# Reading a nanobody interface, one change at a time

The surface covered here is a mixed patch on a small plant protein: greasy and aromatic side chains in the middle, acidic ones around them, and loops on either side. The target is a TF-B3 domain-containing protein from Solanum; B3 domains are best known as plant DNA-binding modules. The binder is a nanobody, a single antibody domain that makes its contacts here through three loops, CDR1, CDR2 and CDR3. Both chains are numbered sequentially as shown.

Target sequence: MTTHSAHVQGHQMIKKTVTQFERSTKLLVLPFAIALEYVFRHLMKEMVQLVEKGNILCVQLWDVTDDNNHKNYENTYVVKMEPCEDYAIYCDDLFENCELSYGDEIEIYWDSNTNNFKFKLIN

Starting binder sequence: EVQLVESGGGLVQAGGSLGLSCSASGLTFPSPLMGWYRQAPGKQREFVARILRQGVTRYADTVKGRFTISRDNAKNTVYLQMNSLKPEDTAVYYCSSVSGEREEYWGQGTLVTVSS

Modelled complex:
Amino acid sequence: MTTHSAHVQGHQMIKKTVTQFERSTKLLVLPFAIALEYVFRHLMKEMVQLVEKGNILCVQLWDVTDDNNHKNYENTYVVKMEPCEDYAIYCDDLFENCELSYGDEIEIYWDSNTNNFKFKLIN
Amino acid sequence: EVQLVESGGGLVQAGGSLGLSCSASGLTFPSPLMGWYRQAPGKQREFVARILRQGVTRYADTVKGRFTISRDNAKNTVYLQMNSLKPEDTAVYYCSSVSGEREEYWGQGTLVTVSS
Repeated sequence: MTTHSAHVQGHQMIKKTVTQFERSTKLLVLPFAIALEYVFRHLMKEMVQLVEKGNILCVQLWDVTDDNNHKNYENTYVVKMEPCEDYAIYCDDLFENCELSYGDEIEIYWDSNTNNFKFKLIN
Repeated sequence: EVQLVESGGGLVQAGGSLGLSCSASGLTFPSPLMGWYRQAPGKQREFVARILRQGVTRYADTVKGRFTISRDNAKNTVYLQMNSLKPEDTAVYYCSSVSGEREEYWGQGTLVTVSS
């Protein structure tokens, strides 16, 4: 697992390098502590309870890599990875549209003002 | 140890139908993600369909409308119903299953041959 986080301009940012597993499955893994601290604390309690019980949470993800061409992906899901306590963001369209590959560095955060994920491909 | 066993492959005429199944043993919970891939002779393995534990599905463009993926969570079994088969669907079909955050298991494959 190569996930870590940092703060950028009032947002708690998740910084990670895409693994072979993530590229193959389209599951961007969020370690338990990262999911709790950087995503769930910003969500309504009902939404957190649903995903913790193994239900999916359907959200939007905005690719904001290009400031002049933001792209919205409505088919984005947060899922529990059982048997571990980790979670993942499943977004098949993101991988295809960004040509996201093993080794790419990305940044993800939950934007509480718009209630969606924001994503940037760094390289 | 997790083992995946595919079944249902065989010879079928173009325009026909065939159902595949794949059982995952060695898992104590429904797999978060299961899928089907295929590899024709001389070609790279390609994605066919995948399904989340909660029922969300995705299909390769080449099979949309003809193939249907489904699963039985209690049995950790994934199915692929293939209709309107074409000779270009001829391939070895592999099932896959995810366990935990980075373990992806593969079956040995089942051959599907579609004759014209």

Whether a change strengthens binding, weakens it or leaves it alone was judged computationally, not measured in an experiment. The structures are computed models too.

On the target, F21, T25, L27, I56, Y77, M81, P83 and Y90 supply most of the greasy surface, while D86, D92 and D93 supply negative charge. In the starting binder, CDR1 lays F29 on P83, P32 on M81, and L33 on T25 and L27. In CDR2, R50 and R58 form salt bridges with D92, L52 rests on Y90, V56 on Y77, and the side chains of R53 and Q54 hydrogen-bond to the backbone of K80 and G54. In CDR3, V98 and R102 meet F21, and E104 hydrogen-bonds to S24. Two binder residues also sit near like charges: R50 near K26, and E101 near D86.

Each step changes the running best, meaning the best design so far.

## Step 1: L52→Y

L52→Y is expected to give a weaker binder, so the running best stays as it is. In CDR2, L52 lies against the target's Y90. The model cannot settle on a position for Y52. Tyrosine is larger than leucine and carries a polar hydroxyl, so it may simply fit this spot poorly.

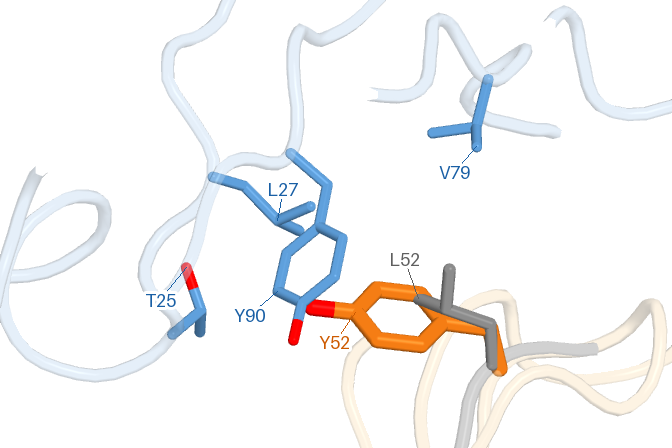
L52→Y in the binder, with the old side chain in gray, the new one in orange, and target residues T25, L27, V79 and Y90 in blue. These views use one predicted model apiece and draw its polar contacts as dashes; the text counts only contacts that most of the models share.

## Step 2: Q54→I

Q54→I is computed to be neutral, and the change is not carried forward. Q54 hydrogen-bonds to the backbone of the target's G54 and touches I56. I54 loses the hydrogen bond but keeps I56, and elsewhere the binder's R102 gains a salt bridge with D86. That new charge pair may roughly make up for the lost hydrogen bond.

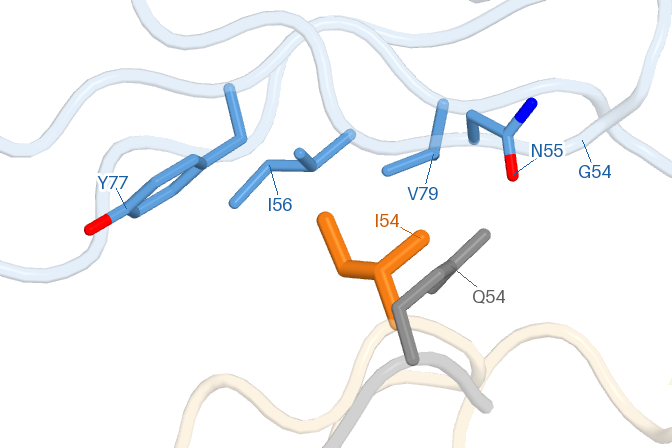
Q54→I in the binder, beside target residues G54, N55, I56, Y77 and V79.

## Step 3: F29→M / L33→I / G100→A / R102→Q

Together, F29→M, L33→I, G100→A and R102→Q are computed to be unfavorable, and none is kept. Before the change, F29 covers P83, L33 covers T25 and L27, R102 leans on F21, and G100 only grazes the target around E82. None of the four replacements is placed reliably. Glutamine lacks arginine's positive charge, which may matter near D86, but the group cannot be untangled.

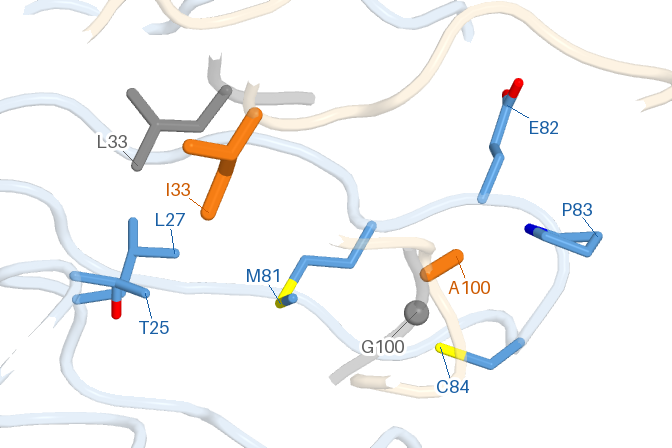
G100→A and L33→I in the binder, beside target residues T25, L27, M81, E82, P83 and C84.

## Step 4: G55→R

G55→R is expected to make a far stronger binder, and R55 joins the running best. Curiously, neither G55 nor R55 holds a lasting contact with the target. Around it, L52 now reaches I56 and E101 reaches P83, while Q54 loses its hydrogen bond to the backbone of G54. These modest shifts do not explain so large a predicted gain.

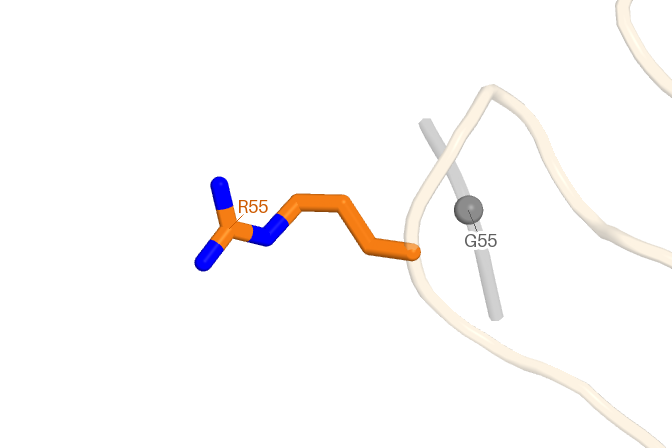
G55→R in the binder, with no target residue close enough to be drawn.

## Step 5: P32→Y

With P32→Y, the design is expected to be a much weaker binder, and P32 stays. In CDR1, P32 sits on M81. Y32 still does, and adds L27, but L33 loses L27 and R58 loses its salt bridges with D93 and E96. The bulky ring may gain its own contact by crowding out its neighbors'.

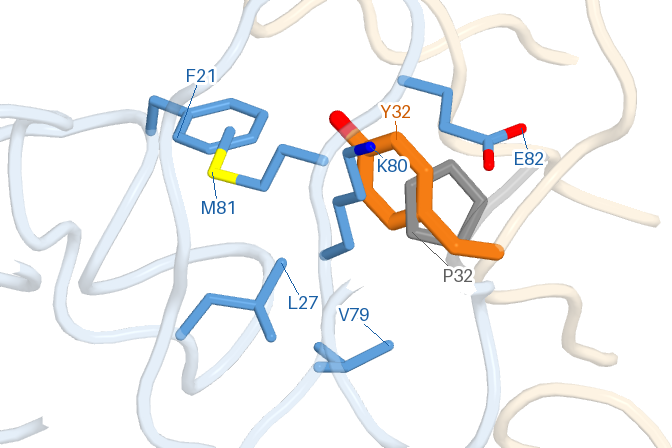
P32→Y in the binder, beside target residues F21, L27, V79, K80, M81 and E82.

## Step 6: V98→P

V98→P is computed to be unfavorable, and V98 remains. In CDR3, V98 touches F21; P98 touches both F21 and T25. P32 also gains V79 and L33 gains Y90, while E101 loses P83. On contacts alone this looks no worse, so the cost may lie in proline's stiff backbone, which limits the shapes the loop can take.

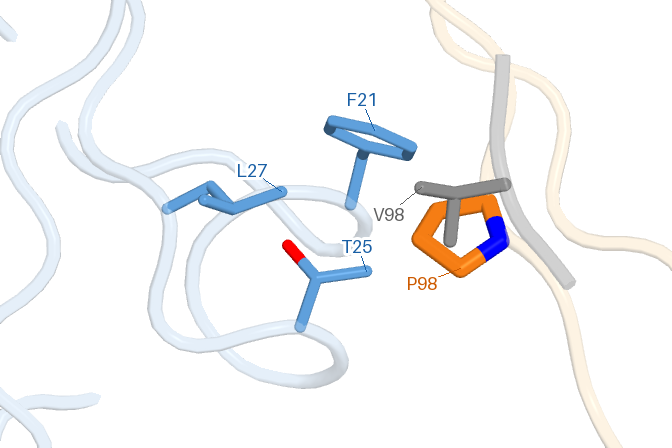
V98→P in the binder, beside target residues F21, T25 and L27.

## Step 7: P32→D

P32→D is computed to be strongly unfavorable, so P32 is retained. Where P32 rests on M81, D32 has no dependable position. A likely reason is charge: aspartate gains little from a greasy methionine.

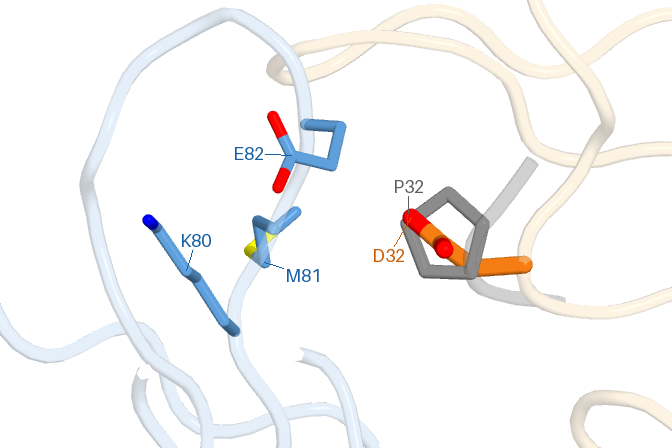
P32→D in the binder, beside target residues K80, M81 and E82.

## Step 8: L33→A / R50→Y / R53→N / V56→M

L33→A, R50→Y, R53→N and V56→M together are expected to yield a weaker binder, and the running best is unchanged. The whole binder settles differently on the target. A33 only brushes the M81 to C84 stretch, Y50 moves to F21, and M56 touches I56, V79 and Y90. N53 keeps the hydrogen bond to the backbone of K80. What disappears is the pairing of R50 with D92 and of R53 with E82, and losing those two charge pairs may contribute.

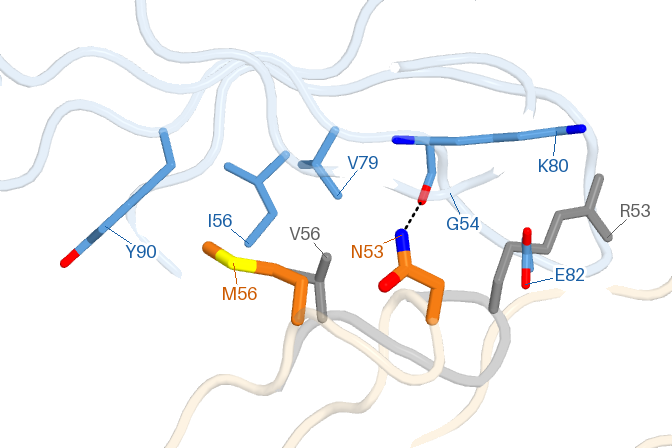
R53→N and V56→M, with the old binder laid onto the new pose, beside target residues G54, I56, V79, K80, E82 and Y90.

## Step 9: L33→I / R58→S

The pair L33→I and R58→S is computed to be strongly unfavorable and is dropped. I33 keeps both T25 and L27. S58 manages a hydrogen bond to D92, where R58 has salt bridges with D92, D93 and E96. Q54 regains its bond to the backbone of G54 and V56 adds Y90, but F29 loses E82, P32 loses M81 and L52 loses I56. That wider loosening may matter as much as the missing charge, and the two changes cannot be separated.

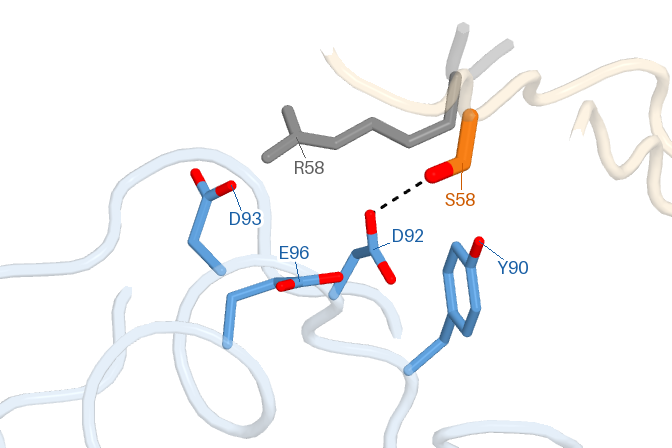
R58→S in the binder, beside target residues Y90, D92, D93 and E96.

## Step 10: P32→K / R58→N

P32→K with R58→N is expected to be a much weaker binder, and neither change is kept. The prediction does not fix either new side chain, so the contacts of P32 with M81 and of R58 with the acidic cluster have no clear successors. K32, like D32 before it, sets a charge against greasy M81, which may be part of the trouble; the share due to N58 is unknown.

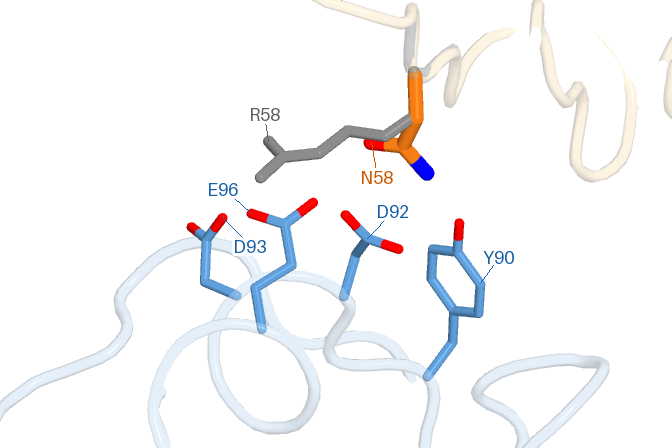
R58→N, with the variant laid onto the earlier design's pose, beside target residues Y90, D92, D93 and E96.

## Step 11: F29→M / R50→E / L52→P / G100→E

F29→M, R50→E, L52→P and G100→E are jointly computed to be strongly unfavorable, and all are discarded. They replace F29 on E82 and P83, R50 paired with D92, L52 spread over I56, Y77, V79 and Y90, and G100 in a backbone-to-backbone hydrogen bond with E82. None of the new residues is confidently placed. E50 would bring negative charge toward negative D92, a plausible source of repulsion, though the other three changes may also weigh in.

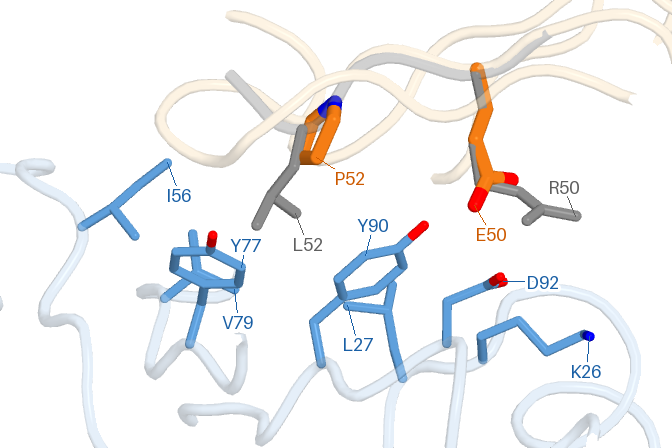
R50→E and L52→P, with the variant laid onto the earlier design's pose, beside target residues K26, L27, I56, Y77, V79, Y90 and D92.

## Step 12: P32→I / Q54→E / S99→T / E101→Q

P32→I, Q54→E, S99→T and E101→Q together are expected to give a stronger binder, and all four join R55 in the running best. I32 keeps M81, E54 has no lasting contact, and T99 merely grazes M81. Q101 holds C84 but not P83. L33 trades L27 for Y90 and V98 adds T25, while L52 loses Y77 and G100 loses its hydrogen bond with E82. Neutral Q101 removes a negative charge from an acidic neighborhood, which may help, but no single change can claim the gain.

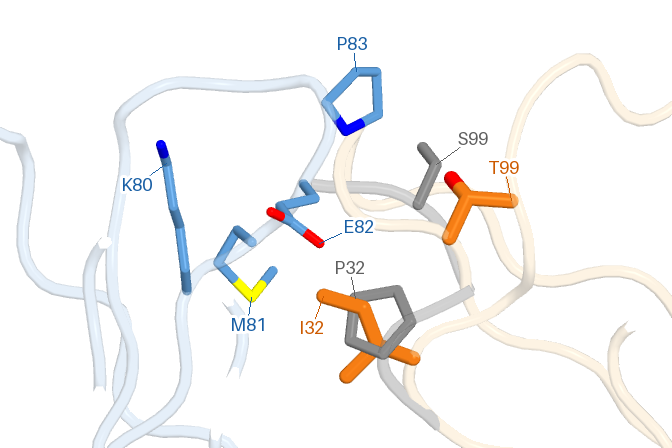
P32→I and S99→T in the binder, beside target residues K80, M81, E82 and P83.

## Step 13: R55→G / R58→K / T99→S / E104→L

R55→G, R58→K, T99→S and E104→L make a combination computed to be strongly unfavorable, so the running best stands. Two of them, G55 and S99, restore starting residues. Before the change, R58 pairs with D92 and D93, and E104 hydrogen-bonds to S24 while touching F21 and T25. None of the replacements has a trustworthy position. Leucine's side chain cannot hydrogen-bond to S24, one possible loss among several.

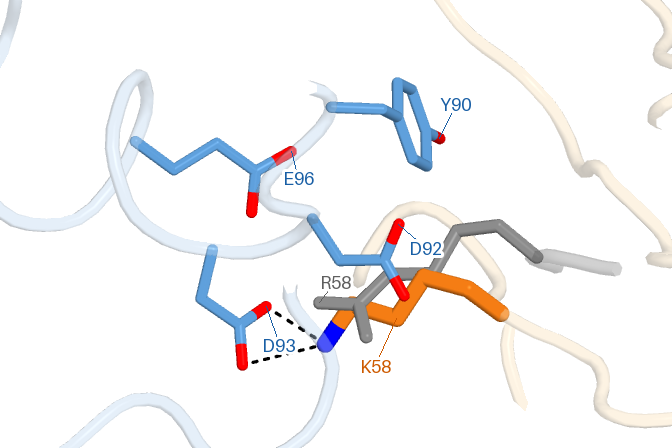
R58→K in the binder, beside target residues Y90, D92, D93 and E96.

## Step 14: G100→Y

G100→Y is expected to weaken binding greatly, and G100 stays. Glycine only skims M81, E82 and C84, whereas Y100 sits on M81, E82 and P83. In exchange, F29 loses E82, L33 loses Y90, and R53 loses its salt bridge with E82. The large side chain probably takes up room that the neighboring loops need.

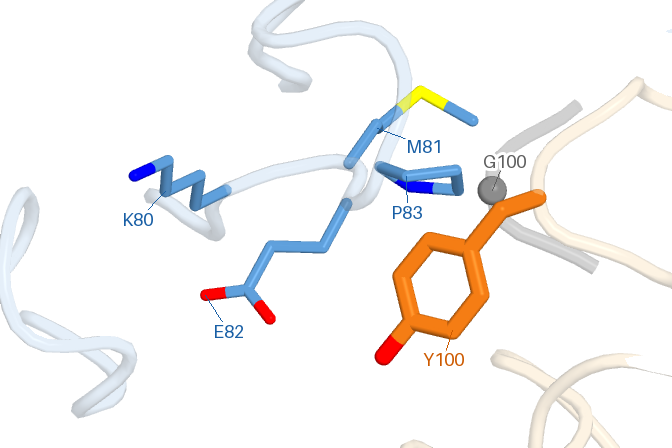
G100→Y in the binder, beside target residues K80, M81, E82 and P83.

## Step 15: R53→K / R58→N

R53→K and R58→N together are computed to be favorable, and both enter the running best. K53 keeps the salt bridge with E82 and its contacts with I56 and V79, but its hydrogen bond moves from the backbone of K80 to that of G54. N58 gives up the salt bridges with D92 and D93, yet hydrogen-bonds to Y90 and still touches D92. L33 loses Y90. Keeping a positive charge at 53 may be what preserves the E82 pairing; how the gain divides between the two changes is unknown.

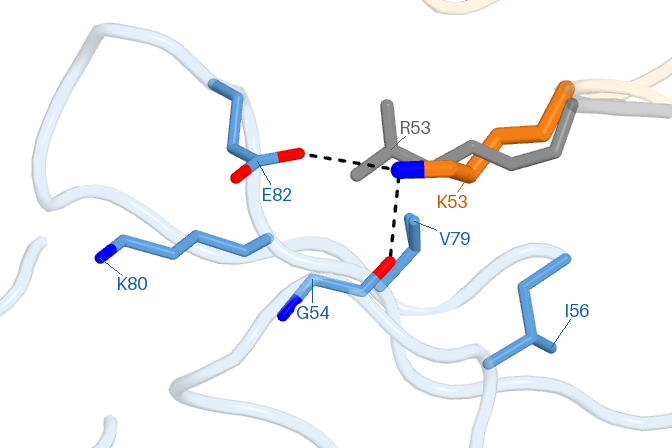
R53→K in the binder, beside target residues G54, I56, V79, K80 and E82.

## Step 16: T99→P / G100→L

T99→P plus G100→L is expected to be a much weaker binder, and neither is adopted. P99 makes no lasting contact, while L100 covers E82 and P83. L33 regains Y90, but K53 loses V79 and its salt bridge with E82, and Q101 loses P83. As with Y100, added bulk at 100 may be displacing the residue at 53, though P99 could share the blame.

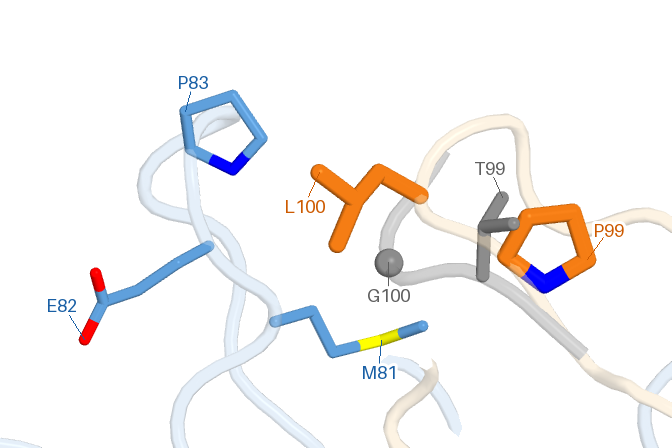
G100→L and T99→P in the binder, beside target residues M81, E82 and P83.

## Step 17: L33→Y / V56→A / V98→S / T99→I

L33→Y, V56→A, V98→S and T99→I are together computed to be strongly unfavorable, and the running best is untouched. L33 lies on T25, V56 on Y77, V98 on F21 and T25, and T99 grazes M81; the replacements have no reliable positions. A56 and S98 offer less greasy surface to Y77 and F21, a plausible part of the cost.

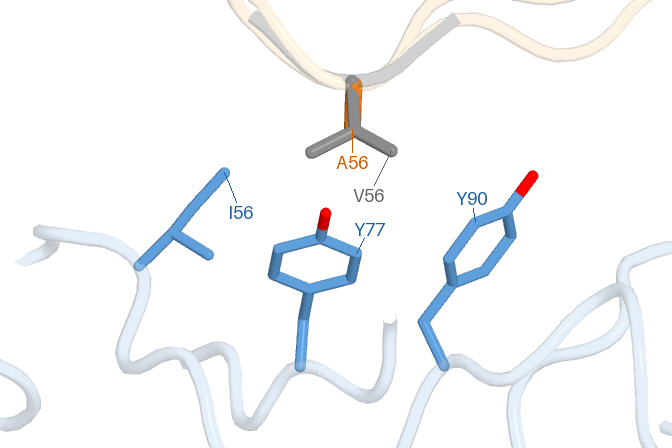
V56→A, with the variant laid onto the earlier design's pose, beside target residues I56, Y77 and Y90.

## The best design

The overall best is the binder from step 15. It differs from the start by P32→I, R53→K, Q54→E, G55→R, R58→N, S99→T and E101→Q, and is expected to be a far stronger binder than the start.

Final binder sequence: EVQLVESGGGLVQAGGSLGLSCSASGLTFPSILMGWYRQAPGKQREFVARILKERVTNYADTVKGRFTISRDNAKNTVYLQMNSLKPEDTAVYYCSSVTGQREEYWGQGTLVTVSS

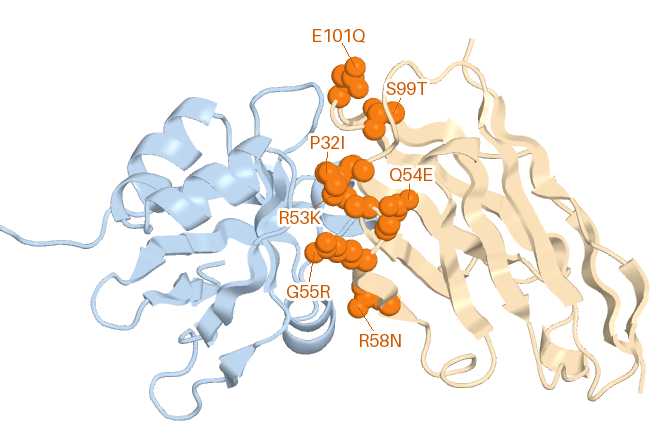
The whole final complex, with the target in pale blue, the binder in pale orange, and the side chains that differ from the start as orange spheres.

## What this target wants from a binder

The predictions favor greasy side chains of the right size over the target's greasy center. At 32, isoleucine or proline suits M81; tyrosine and aspartate each fail alone, and lysine fares badly in company. L52 and V98 look worth keeping, since L52→Y and V98→P are each unfavorable alone. F29, L33 and V56 also seem to belong, but their replacements were tried only in groups.

Around that center, the predictions favor positive charge facing the acids: R50 toward D92, R102 toward D86, and lysine or arginine at 53 toward E82. The evidence for 50 and 102 comes only from grouped changes. At 58, arginine's salt bridges are not essential, because asparagine works alongside K53; serine and lysine appear only in unfavorable groups.

Position 100 should stay glycine: tyrosine alone is strongly unfavorable, and every group with another residue there also does worse. R55 brings the clearest single gain, for reasons the contacts do not show. Position 54 looks tolerant, with isoleucine neutral and glutamate accepted within a favorable group. Above all, the predictions advise against charge on M81, bulk at 100, and negative charge facing the target's acids.